# Designing an Antibody Fv Against a J Domain-Containing Protein

The target is a J domain-containing protein from Emiliania huxleyi, possibly one domain of a longer chain.

Target sequence: YYDMMEVAPTAPYAEIKKGYKRMSLKVHPDKVMERADVDEDEASEAFRALKAAYDVLNDSQLRDVYDKFG

Starting antibody Fv, with residues numbered sequentially along each chain: VH: EVQLQQSGAELVKPGASVKLSCTASGFSLTDGSVHWVKQRPEQGLEWIGRIVPKKGKTRYDPKFQGKATITADTSSNSAYLQVSSLTSEDTAVYYCARIRFDPGDQDYWGQGTSVTVSS VL: DIQMTQTTSSLSASLGDRVTISCRASQDINLFLNWYQQKPDGTVKLLIYYTDDLKSGVPSRFSGSGSGTDYSLTISNLEQEDVATYFCQQIFSPPYTFGGGTKLEIK

Here is the predicted structure of the unmutated complex.
């Protein structure tokens, strides 16, 4: 998950939020559509995957579980 | 000057169609998407849809599917909204806009085009 | 479809006041929210994009905040020129829906 946001595993929540904002813009379906001939469904899947990772890393309990068990 | 210039006001009859234009000056429409927004009198904003002019790809709000048709002509740096089978519910101001998603995006709104459907 | 709700449709305040306009999404929009000002003449301008990023040239007395489903626009030190209707828009997933608007008046 940390790799998806281009942040360190030790990153504070503020840095994780910045990484999420930066990366989510790169995979947003409408932004990807403007630059490349990319399938909207593939972009939407990547966008959803990034959101799922962020929901884990932005929650203190879910992040702790993720860091311990993967 | 950078702007989106929209076509003039329209007075149209029920059952007809209208085609509104939106021309970019000072920038290329192919640098991003063009969105269309409807505002009925004394009411809020409704997103109709958008086109990616470089690709010709569109997306619509389902409630405008079949009612609205969005096109673009990159050679004239223009986008168009056609509204068909006009009723009194289509009386509105229609805006074209460039919507900002990230810091590198442009954001401009046209001045709006008033469409009045009257028998 | 994501519904955007601005429960306050009209707001009256005095010059110099601080006002807060709320916007709620029917589901998590993950910070993908823009704020717009519509002047009485119909002119629409972007104020804030991506929850809290101020557009260049917009006065710093405008600020945005929020997360998840709950977002706010704050206007500090109200000026006469701030008489307008304010709209939120989610830009997370199409259709990119707007809130119903909040009309601000100076009493």
């Amino acid at each position: 998950y940390y790799d998806m946001m281009e942040v360190a595993p030790t990153a504070p929540y503020a840095e994780i939020k910045k990484g999420y904002k930066r990366m989510s813009l790169k995979v947003h379906p409408d932004k990807v559509m403007e630059r490349a001939d990319v399938d909207e469904d593939e972009a939407s899947e990547a966008f959803r995957a990034l959101k799922a990772a962020y929901d884990v890393l932005n929650d203190s309990q879910l992040r702790d579980v993720y860091d311990k068990f993967g | 000057e950078v702007q989106l210039q929209q076509s003039g006001a329209e007075l149209v009859k029920p059952g007809a169609s209208v085609k509104l234009s939106c021309t970019a000056s000072g920038f290329s429409l192919t640098d991003g998407s063009v969105h269309w927004v409807k505002q009925r009198p004394e009411q809020g904003l409704e997103w109709i849809g958008r086109i990616v002019p470089k690709k010709g790809k569109t997306r619509y709000d389902p409630k405008f599917q079949g009612k609205a048709t969005i096109t673009a002509d990159t050679s004239s740096n223009s986008a168009y909204l056609q509204v068909s089978s006009l009723t009194s519910e289509d009386t509105a101001v229609y805006y074209c806009a460039r919507i900002r998603f990230d810091p590198g995006d442009q954001d401009y709104w046209g001045q709006g085009t008033s469409v009045t459907v009257s028998s | 479809d994501i519904q955007m709700t601005q429960t306050t449709s009209s707001l009256s305040a005095s010059l110099g006041d601080r006002v807060t306009i709320s916007c709620r999404a029917s589901q998590d929009i993950n910070l993908f929210l823009n704020w717009y000002q519509q002047k009485p003449d119909g002119t629409v301008k972007l104020l804030i994009y991506y929850t809290d990023d101020l557009k260049s040239g917009v006065p710093s007395r405008f600020s945005g905040s929020g997360s998840g489903t709950d977002y706010s626009l704050t206007i500090s030190n109200l000026e006469q020129e701030d008489v307008a209707t304010y709209f939120c828009q989610q830009i997370f997933s199409p259709p990119y829906t707007f809130g119903g608007g909040t009309k601000l008046e100076i009493k």

Everything below is computed, not measured: a structure prediction model supplies the poses, and scoring its predicted interfaces supplies every effect on binding.

## 1. Heavy D31G/S33P with light F32P/F92D

In CDR-H1, heavy D31 only grazes target E34, while heavy S33 hydrogen-bonds to E34 through both backbone and side chain. In CDR-L1, light F32 packs against target S24, H28 and F47. Light F92, in CDR-L3, packs on F47 and K51 and makes a backbone hydrogen bond to H28.

By the score, this variant is level with the starting design, which remains the parent sequence. Heavy G31 and light P32 have no steady contact, and heavy P33 has only a marginal one. Light D92 keeps the bond to H28 and forms a salt bridge with K51, but light D28 loses its own. One acid may simply be replacing another as the partner of that lysine.

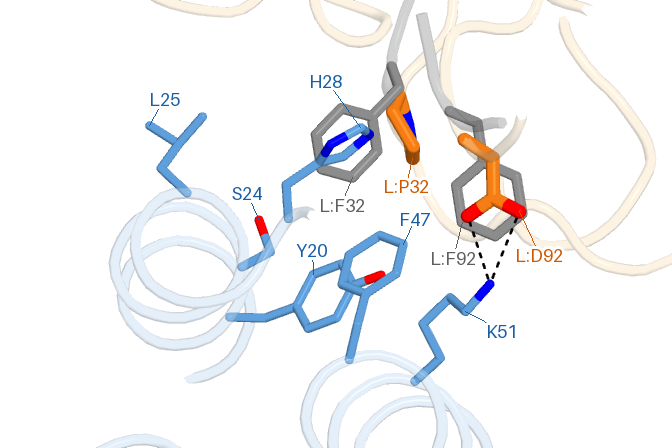
Close-up of light F92D and F32P, with old side chains in gray, new ones in orange, and target residues including H28, F47 and K51 in blue. The close-ups each come from a single predicted structure, whose polar contacts are dashed; the discussion ignores those that don't recur across predictions.

## 2. Heavy F101Y with light D53E

Heavy F101 sits in CDR-H3 and packs on target H28 and K31. Light D53, in CDR-L2, forms a salt bridge with K21. The second change keeps the negative charge and lengthens the side chain.

The variant neither outperforms nor underperforms in silico, so the parent sequence stands. Heavy Y101 keeps the old packing and adds contact with D30, including a hydrogen bond, while light E53 preserves the salt bridge to K21. Light Y96 gives up its packing on H28, which may offset the gain at D30.

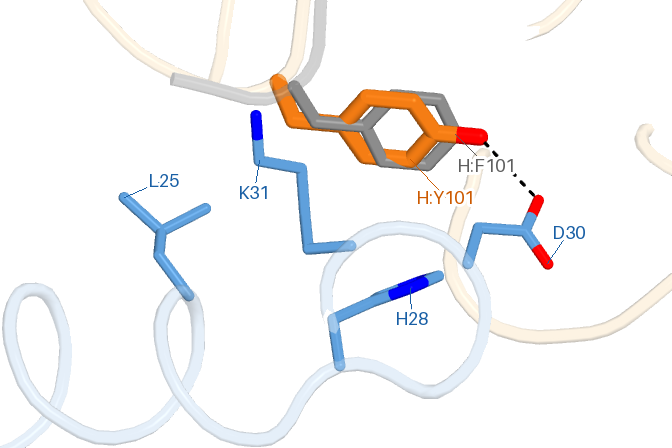
Close-up of heavy F101Y near target residues L25, H28, D30 and K31.

## 3. Heavy S33F/I99E with light N30Q

Heavy S33 still has its hydrogen bonds to target E34. Heavy I99, in CDR-H3, has no steady contact with the target. Light N30, in CDR-L1, packs on Y20 and K51.

This variant is superior by the score, and its three changes are carried into a new parent sequence. Heavy F33 packs on K31 and E34, heavy E99 forms a salt bridge with K31, and light Q30 hydrogen-bonds to Y20 while still packing on K51. The acid at 99 plausibly helps by pairing with a lysine. The whole pose shifts, however, so no single change can be given the credit.

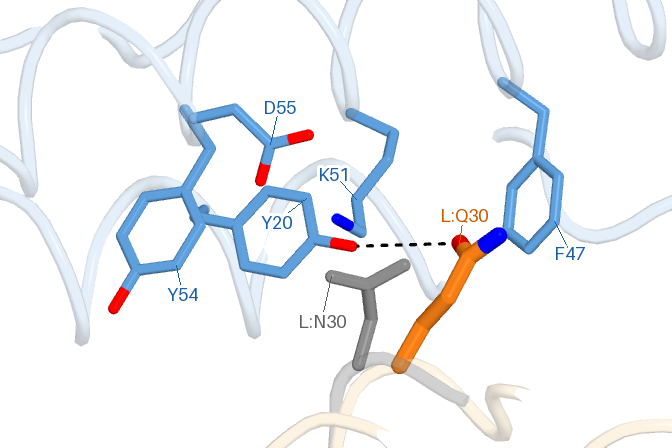
Close-up of light N30Q near target residues Y20, F47, K51, Y54 and D55.

## 4. Heavy R50A with light Y96D

These two residues meet at the same target position. Heavy R50, in CDR-H2, forms a salt bridge with D30, and light Y96, in CDR-L3, hydrogen-bonds to it.

The variant is predicted to diminish binding, and the parent sequence is kept. The model settles on no reliable pose, so there are no new contacts to read. A likely factor is the treatment of D30: it loses a positively charged partner on one side and faces another negative charge on the other.

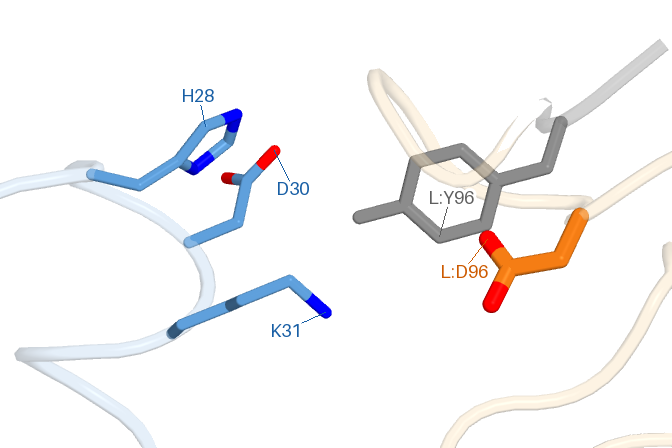
Close-up of light Y96D near target residues H28, D30 and K31.

## 5. Heavy R100S/D102L with light Y50T

Both heavy changes are in CDR-H3, where R100 has no steady contact and D102 only grazes target R35. Light Y50, in CDR-L2, does more: it makes a backbone hydrogen bond to K21, packs on K21 and L25, and hydrogen-bonds to S24 through its side chain.

The score barely separates this variant from the parent sequence, which does not change. Neither new heavy residue finds a steady contact. Light T50 keeps the backbone bond and the packing, and swaps the side-chain bond to S24 for one to K21. That retained contact may be why the smaller residue is tolerated here.

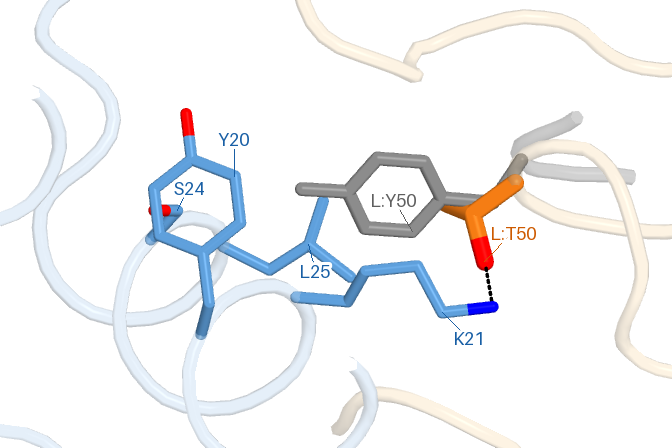
Close-up of light Y50T near target residues Y20, K21, S24 and L25.

## 6. Heavy F101A with light L31F/Y50T/F92L

Light Y50T returns in new company. Heavy F101 now makes a backbone hydrogen bond to target R35. Light L31, in CDR-L1, packs on K17, Y20 and K21. Light F92 packs on F47 and keeps its backbone bond to H28.

This combination is predicted to boost binding, and all four changes join the parent sequence. Light F31 keeps its earlier neighbors and reaches Y54 as well. Light L92 retains both contacts of the phenylalanine, light T50 keeps its backbone bond to K21, and heavy A101 packs on E34. The larger aromatic surface at light 31 is a reasonable explanation, though the changes are not tested separately.

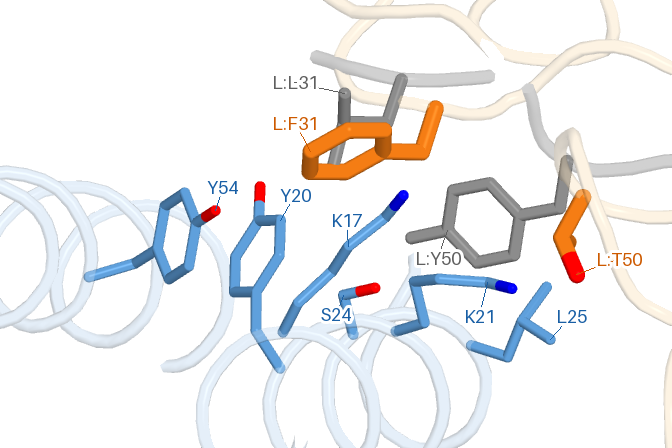
Close-up of light L31F and Y50T near target residues K17, Y20, K21, S24, L25 and Y54.

## 7. Heavy K54Y/K55R with light F32V/L92M

In CDR-H2, heavy K54 lies at the edge of contact with target E34, and the side chain of heavy K55 hydrogen-bonds to the backbone of M33. Light F32 packs on S24, L25, H28 and F47. Light L92 packs on F47 and makes its backbone bond to H28.

The variant is far inferior by the score, so none of its changes is kept. With no trustworthy pose, the contacts cannot explain the drop. Valine is smaller than phenylalanine and lacks its aromatic ring, so light 32 may be part of the problem.

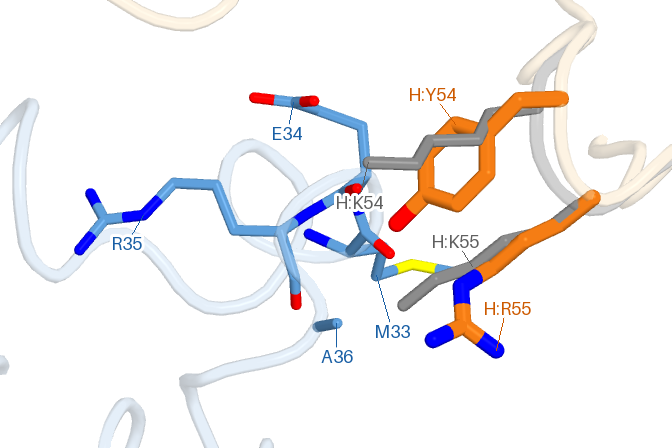
Close-up of heavy K55R and K54Y, with the variant laid onto the earlier design's pose, near target residues M33, E34, R35 and A36.

## 8. Heavy G32N/F33D with light F31I

Heavy G32 has slight contact with target E34, and heavy F33 packs on K31 and E34. Light F31 packs on K17, Y20, K21 and Y54.

The variant underperforms in silico, leaving the parent sequence as it was. Heavy D33 gains a salt bridge with R35 but loses the packing on K31 and E34. Light I31 keeps three of its neighbors and loses Y54. Replacing two aromatic side chains with smaller ones probably costs more contact surface than the new charge pair returns.

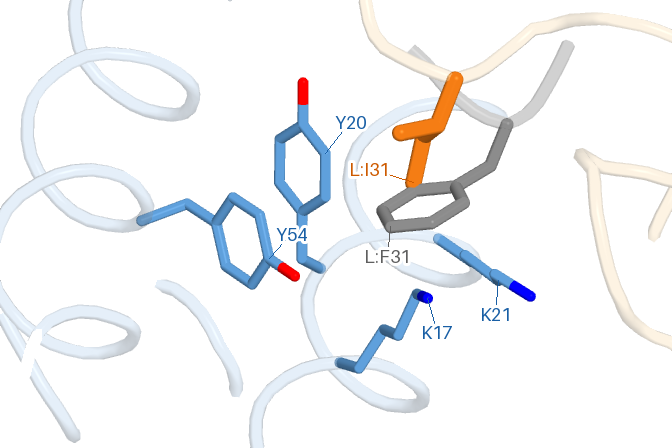
Close-up of light F31I near target residues K17, Y20, K21 and Y54.

## 9. Heavy G104P with light I91S

Heavy G104, in CDR-H3, has only a faint contact with target K31. Light I91, in CDR-L3, touches H28 and K31 just as lightly.

Together these changes outperform the parent sequence in silico, and both are carried forward. Heavy P104 packs on L25, light S91 makes a backbone hydrogen bond to H28, and the side chain of heavy K55 gains a bond to the backbone of R35. Nonpolar contact between the proline and the leucine may contribute, but the two changes remain unseparated.

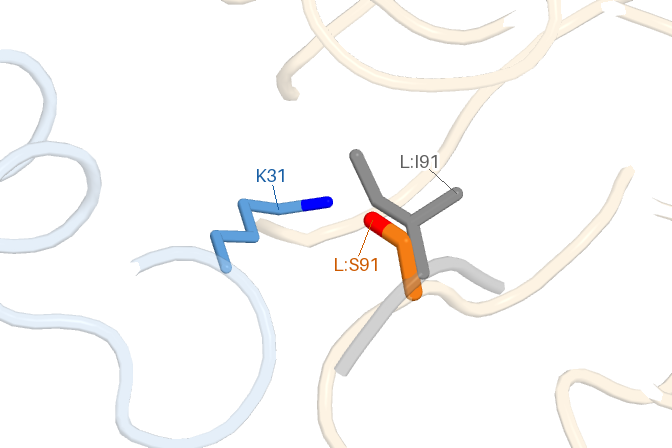
Close-up of light I91S near target residue K31.

## 10. Heavy R59Q with light D28R/T50S/L92F

Heavy R59, in CDR-H2, packs on target D30 and forms salt bridges with D30 and E40. Light D28, in CDR-L1, pairs with K51. Light T50 packs on L25 and keeps its backbone bond to K21, and light L92 packs on F47. The last change restores the starting design's phenylalanine.

Predicted binding falls sharply, and the parent sequence is retained. Heavy Q59 hardly contacts D30, light R28 has no steady contact, and heavy R50 also loses its salt bridge with D30. Light F92 keeps both contacts of the leucine, while light S50 keeps only the backbone bond. The loss of charge pairing at heavy 59 and light 28 is the likeliest cause.

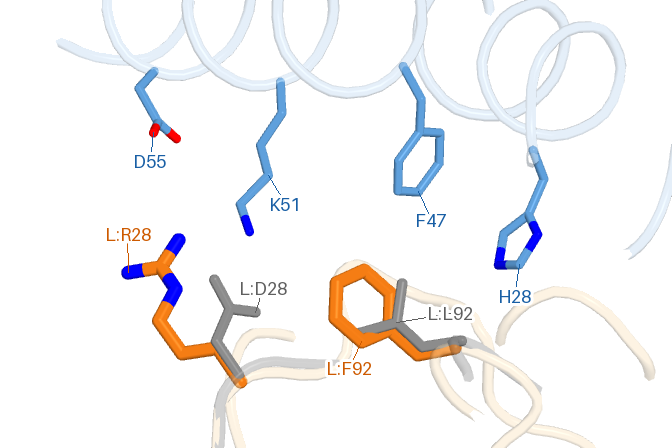
Close-up of light L92F and D28R near target residues H28, F47, K51 and D55.

## 11. Light D28W/F32L

Both changes are in CDR-L1. Light D28 holds its salt bridge with target K51, and light F32 packs on S24, L25, H28 and F47.

This variant lands far below the parent sequence by the score, and neither change is kept. The pose moves, light W28 hardly meets K51, and light L32 has only weak contact with L25, H28 and F47. Tryptophan cannot replace the negative charge, and leucine offers less bulk than phenylalanine. Either could matter, and the pair does not show which matters more.

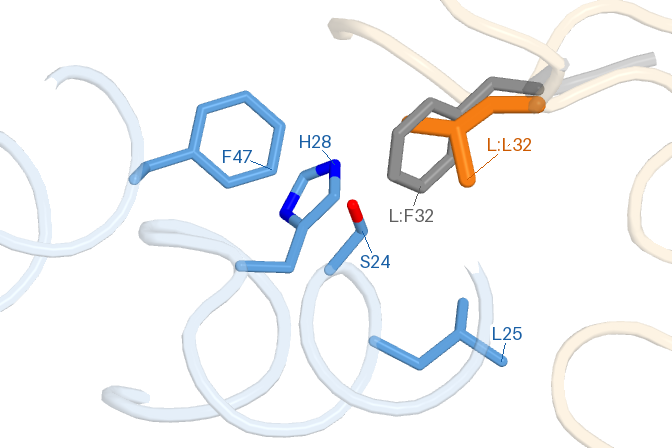
Close-up of light F32L near target residues S24, L25, H28 and F47.

## 12. Heavy D105S with light F32Y/L92P/Y96N

Heavy D105, in CDR-H3, forms a salt bridge with target K31. Light F32 has its packing on S24, L25, H28 and F47, light L92 its contacts with H28 and F47, and light Y96 its hydrogen bond to D30.

The variant is strongly inferior by the score, so the parent sequence holds. The model gives no dependable pose, and the contacts therefore offer no explanation. Serine does remove the negative charge facing K31, which may be one cost among several.

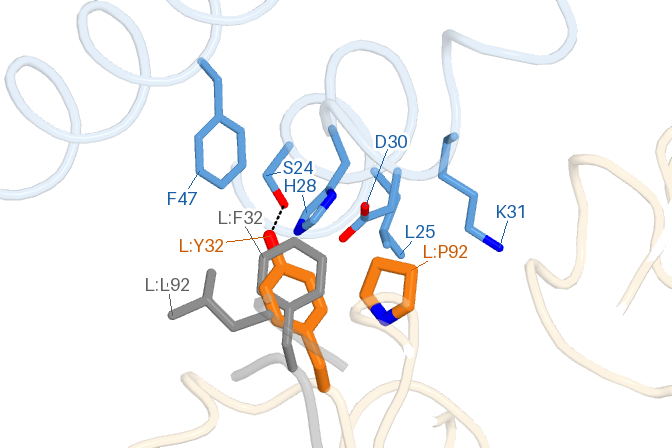
Close-up of light F32Y and L92P near target residues S24, L25, H28, D30, K31 and F47.

## 13. Heavy K57V/D105E with light D28Q

Heavy K57, in CDR-H2, packs on target M33. Heavy D105 and light D28 hold their salt bridges with K31 and K51.

The combination is predicted to weaken binding, and nothing is carried forward. Heavy E105 keeps the salt bridge with K31, but heavy V57 has little contact with M33 and light Q28 has none that is steady. Glutamine is polar but uncharged, so the lost pairing with K51 is a plausible cause.

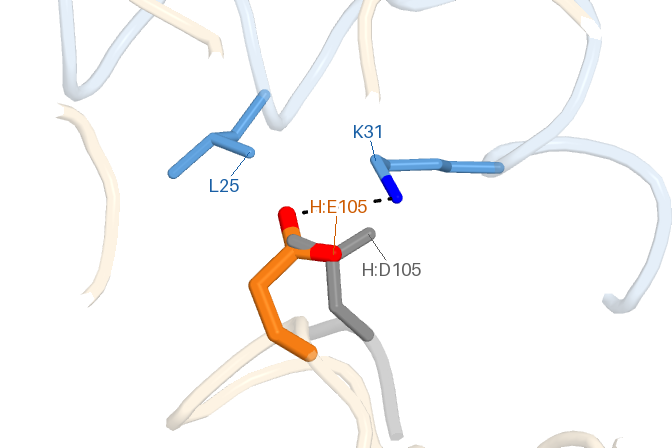
Close-up of heavy D105E near target residues L25 and K31.

## 14. Heavy K55Q/D102L/D107N

The side chain of heavy K55 hydrogen-bonds to the backbone of target M33 and R35, and the residue packs on E34. Heavy D102 and D107, both in CDR-H3, have no steady contact.

This variant is superior by the score, and its three changes enter the parent sequence. Heavy Q55 keeps the bond to the backbone of M33, and heavy L102 packs on K26. Heavy N107 still touches nothing steadily. Nearby, heavy R100 forms a salt bridge with E34, heavy V52 packs on M33, and heavy A101 packs on K31. The new charge pair at E34 may help, but the gain belongs to the set.

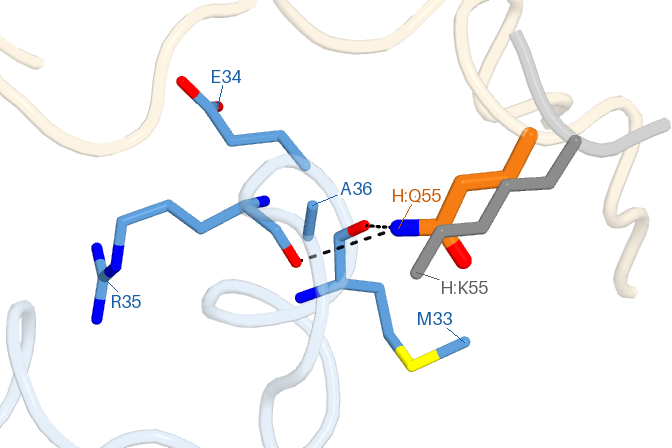
Close-up of heavy K55Q near target residues M33, E34, R35 and A36.

## 15. Heavy F33Q with light F31W/D52Y/L92Q

Heavy F33 packs on target K31, M33 and E34, and light F31 on K17, Y20, K21 and Y54. Light D52, in CDR-L2, forms salt bridges with K17 and K21. Light L92 keeps its contacts with H28 and F47.

The variant is predicted to diminish binding severely, and the parent sequence stays. No reliable pose emerges to show what fails. Light Y52 does give up a negative charge that faced two lysines, a likely part of the cost.

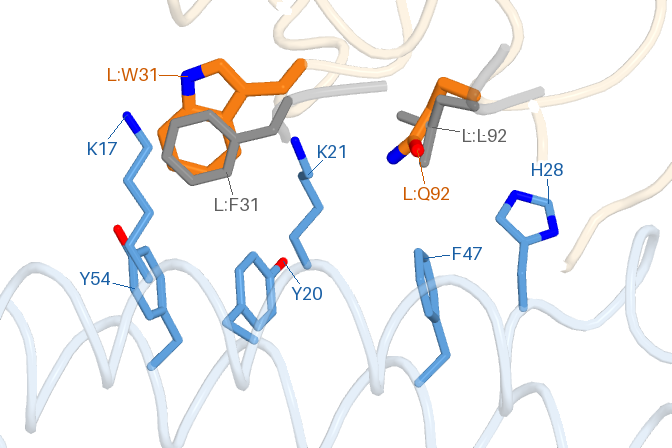
Close-up of light F31W and L92Q near target residues K17, Y20, K21, H28, F47 and Y54.

## The best design

The variant from trial 14 finishes on top, far superior to the starting design by the score, though its predicted interface earns only moderate confidence. It carries heavy S33F/K55Q/I99E/F101A/D102L/G104P/D107N and light N30Q/L31F/Y50T/I91S/F92L.

Final sequence: VH: EVQLQQSGAELVKPGASVKLSCTASGFSLTDGFVHWVKQRPEQGLEWIGRIVPKQGKTRYDPKFQGKATITADTSSNSAYLQVSSLTSEDTAVYYCARERALPPDQNYWGQGTSVTVSS VL: DIQMTQTTSSLSASLGDRVTISCRASQDIQFFLNWYQQKPDGTVKLLIYTTDDLKSGVPSRFSGSGSGTDYSLTISNLEQEDVATYFCQQSLSPPYTFGGGTKLEIK

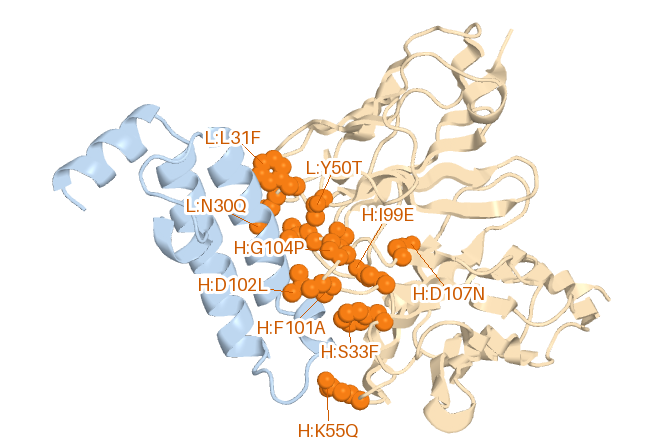
The whole final complex, with the target in pale blue, the binder in pale orange, and side chains that differ from the start shown as orange spheres.

## What this target wants from a binder

The predictions favor acids opposite the target's lysines. Light D28 faces K51, and arginine, tryptophan and glutamine there all appear in losing variants. Light D52 and D53 face K17 and K21; glutamate is tolerated at 53. Heavy E99 and D105 face K31.

The target's own acids call for the reverse. Heavy R50 and R59 serve D30 and E40, and heavy R100 pairs with E34 in the final design. Light Y96 adds a hydrogen bond to D30, and both replacements tried there sit in losing variants.

Between these charges, the interface favors bulk. Phenylalanine at light 31 and heavy 33 belongs to the best design, and the smaller or polar replacements tried afterward lose in company. So does tryptophan at light 31, so size alone is not the rule. Light F32 fills a pocket-like cluster of S24, L25, H28 and F47; valine, leucine and tyrosine there all come with large predicted losses, although proline was neutral in the starting design. Light L92 is the safest choice beside F47, with the caveat that its alternatives were never tested alone.

Some positions are more forgiving. Light 50 accepts threonine, which keeps the backbone bond to K21, and heavy 55 accepts glutamine, which still reaches the backbone of M33.

What to avoid, then, is removing or reversing a charge that already has a partner, or trimming the aromatic residues at the center. Most changes were tried in groups, so these are leanings in the predictions, not isolated effects.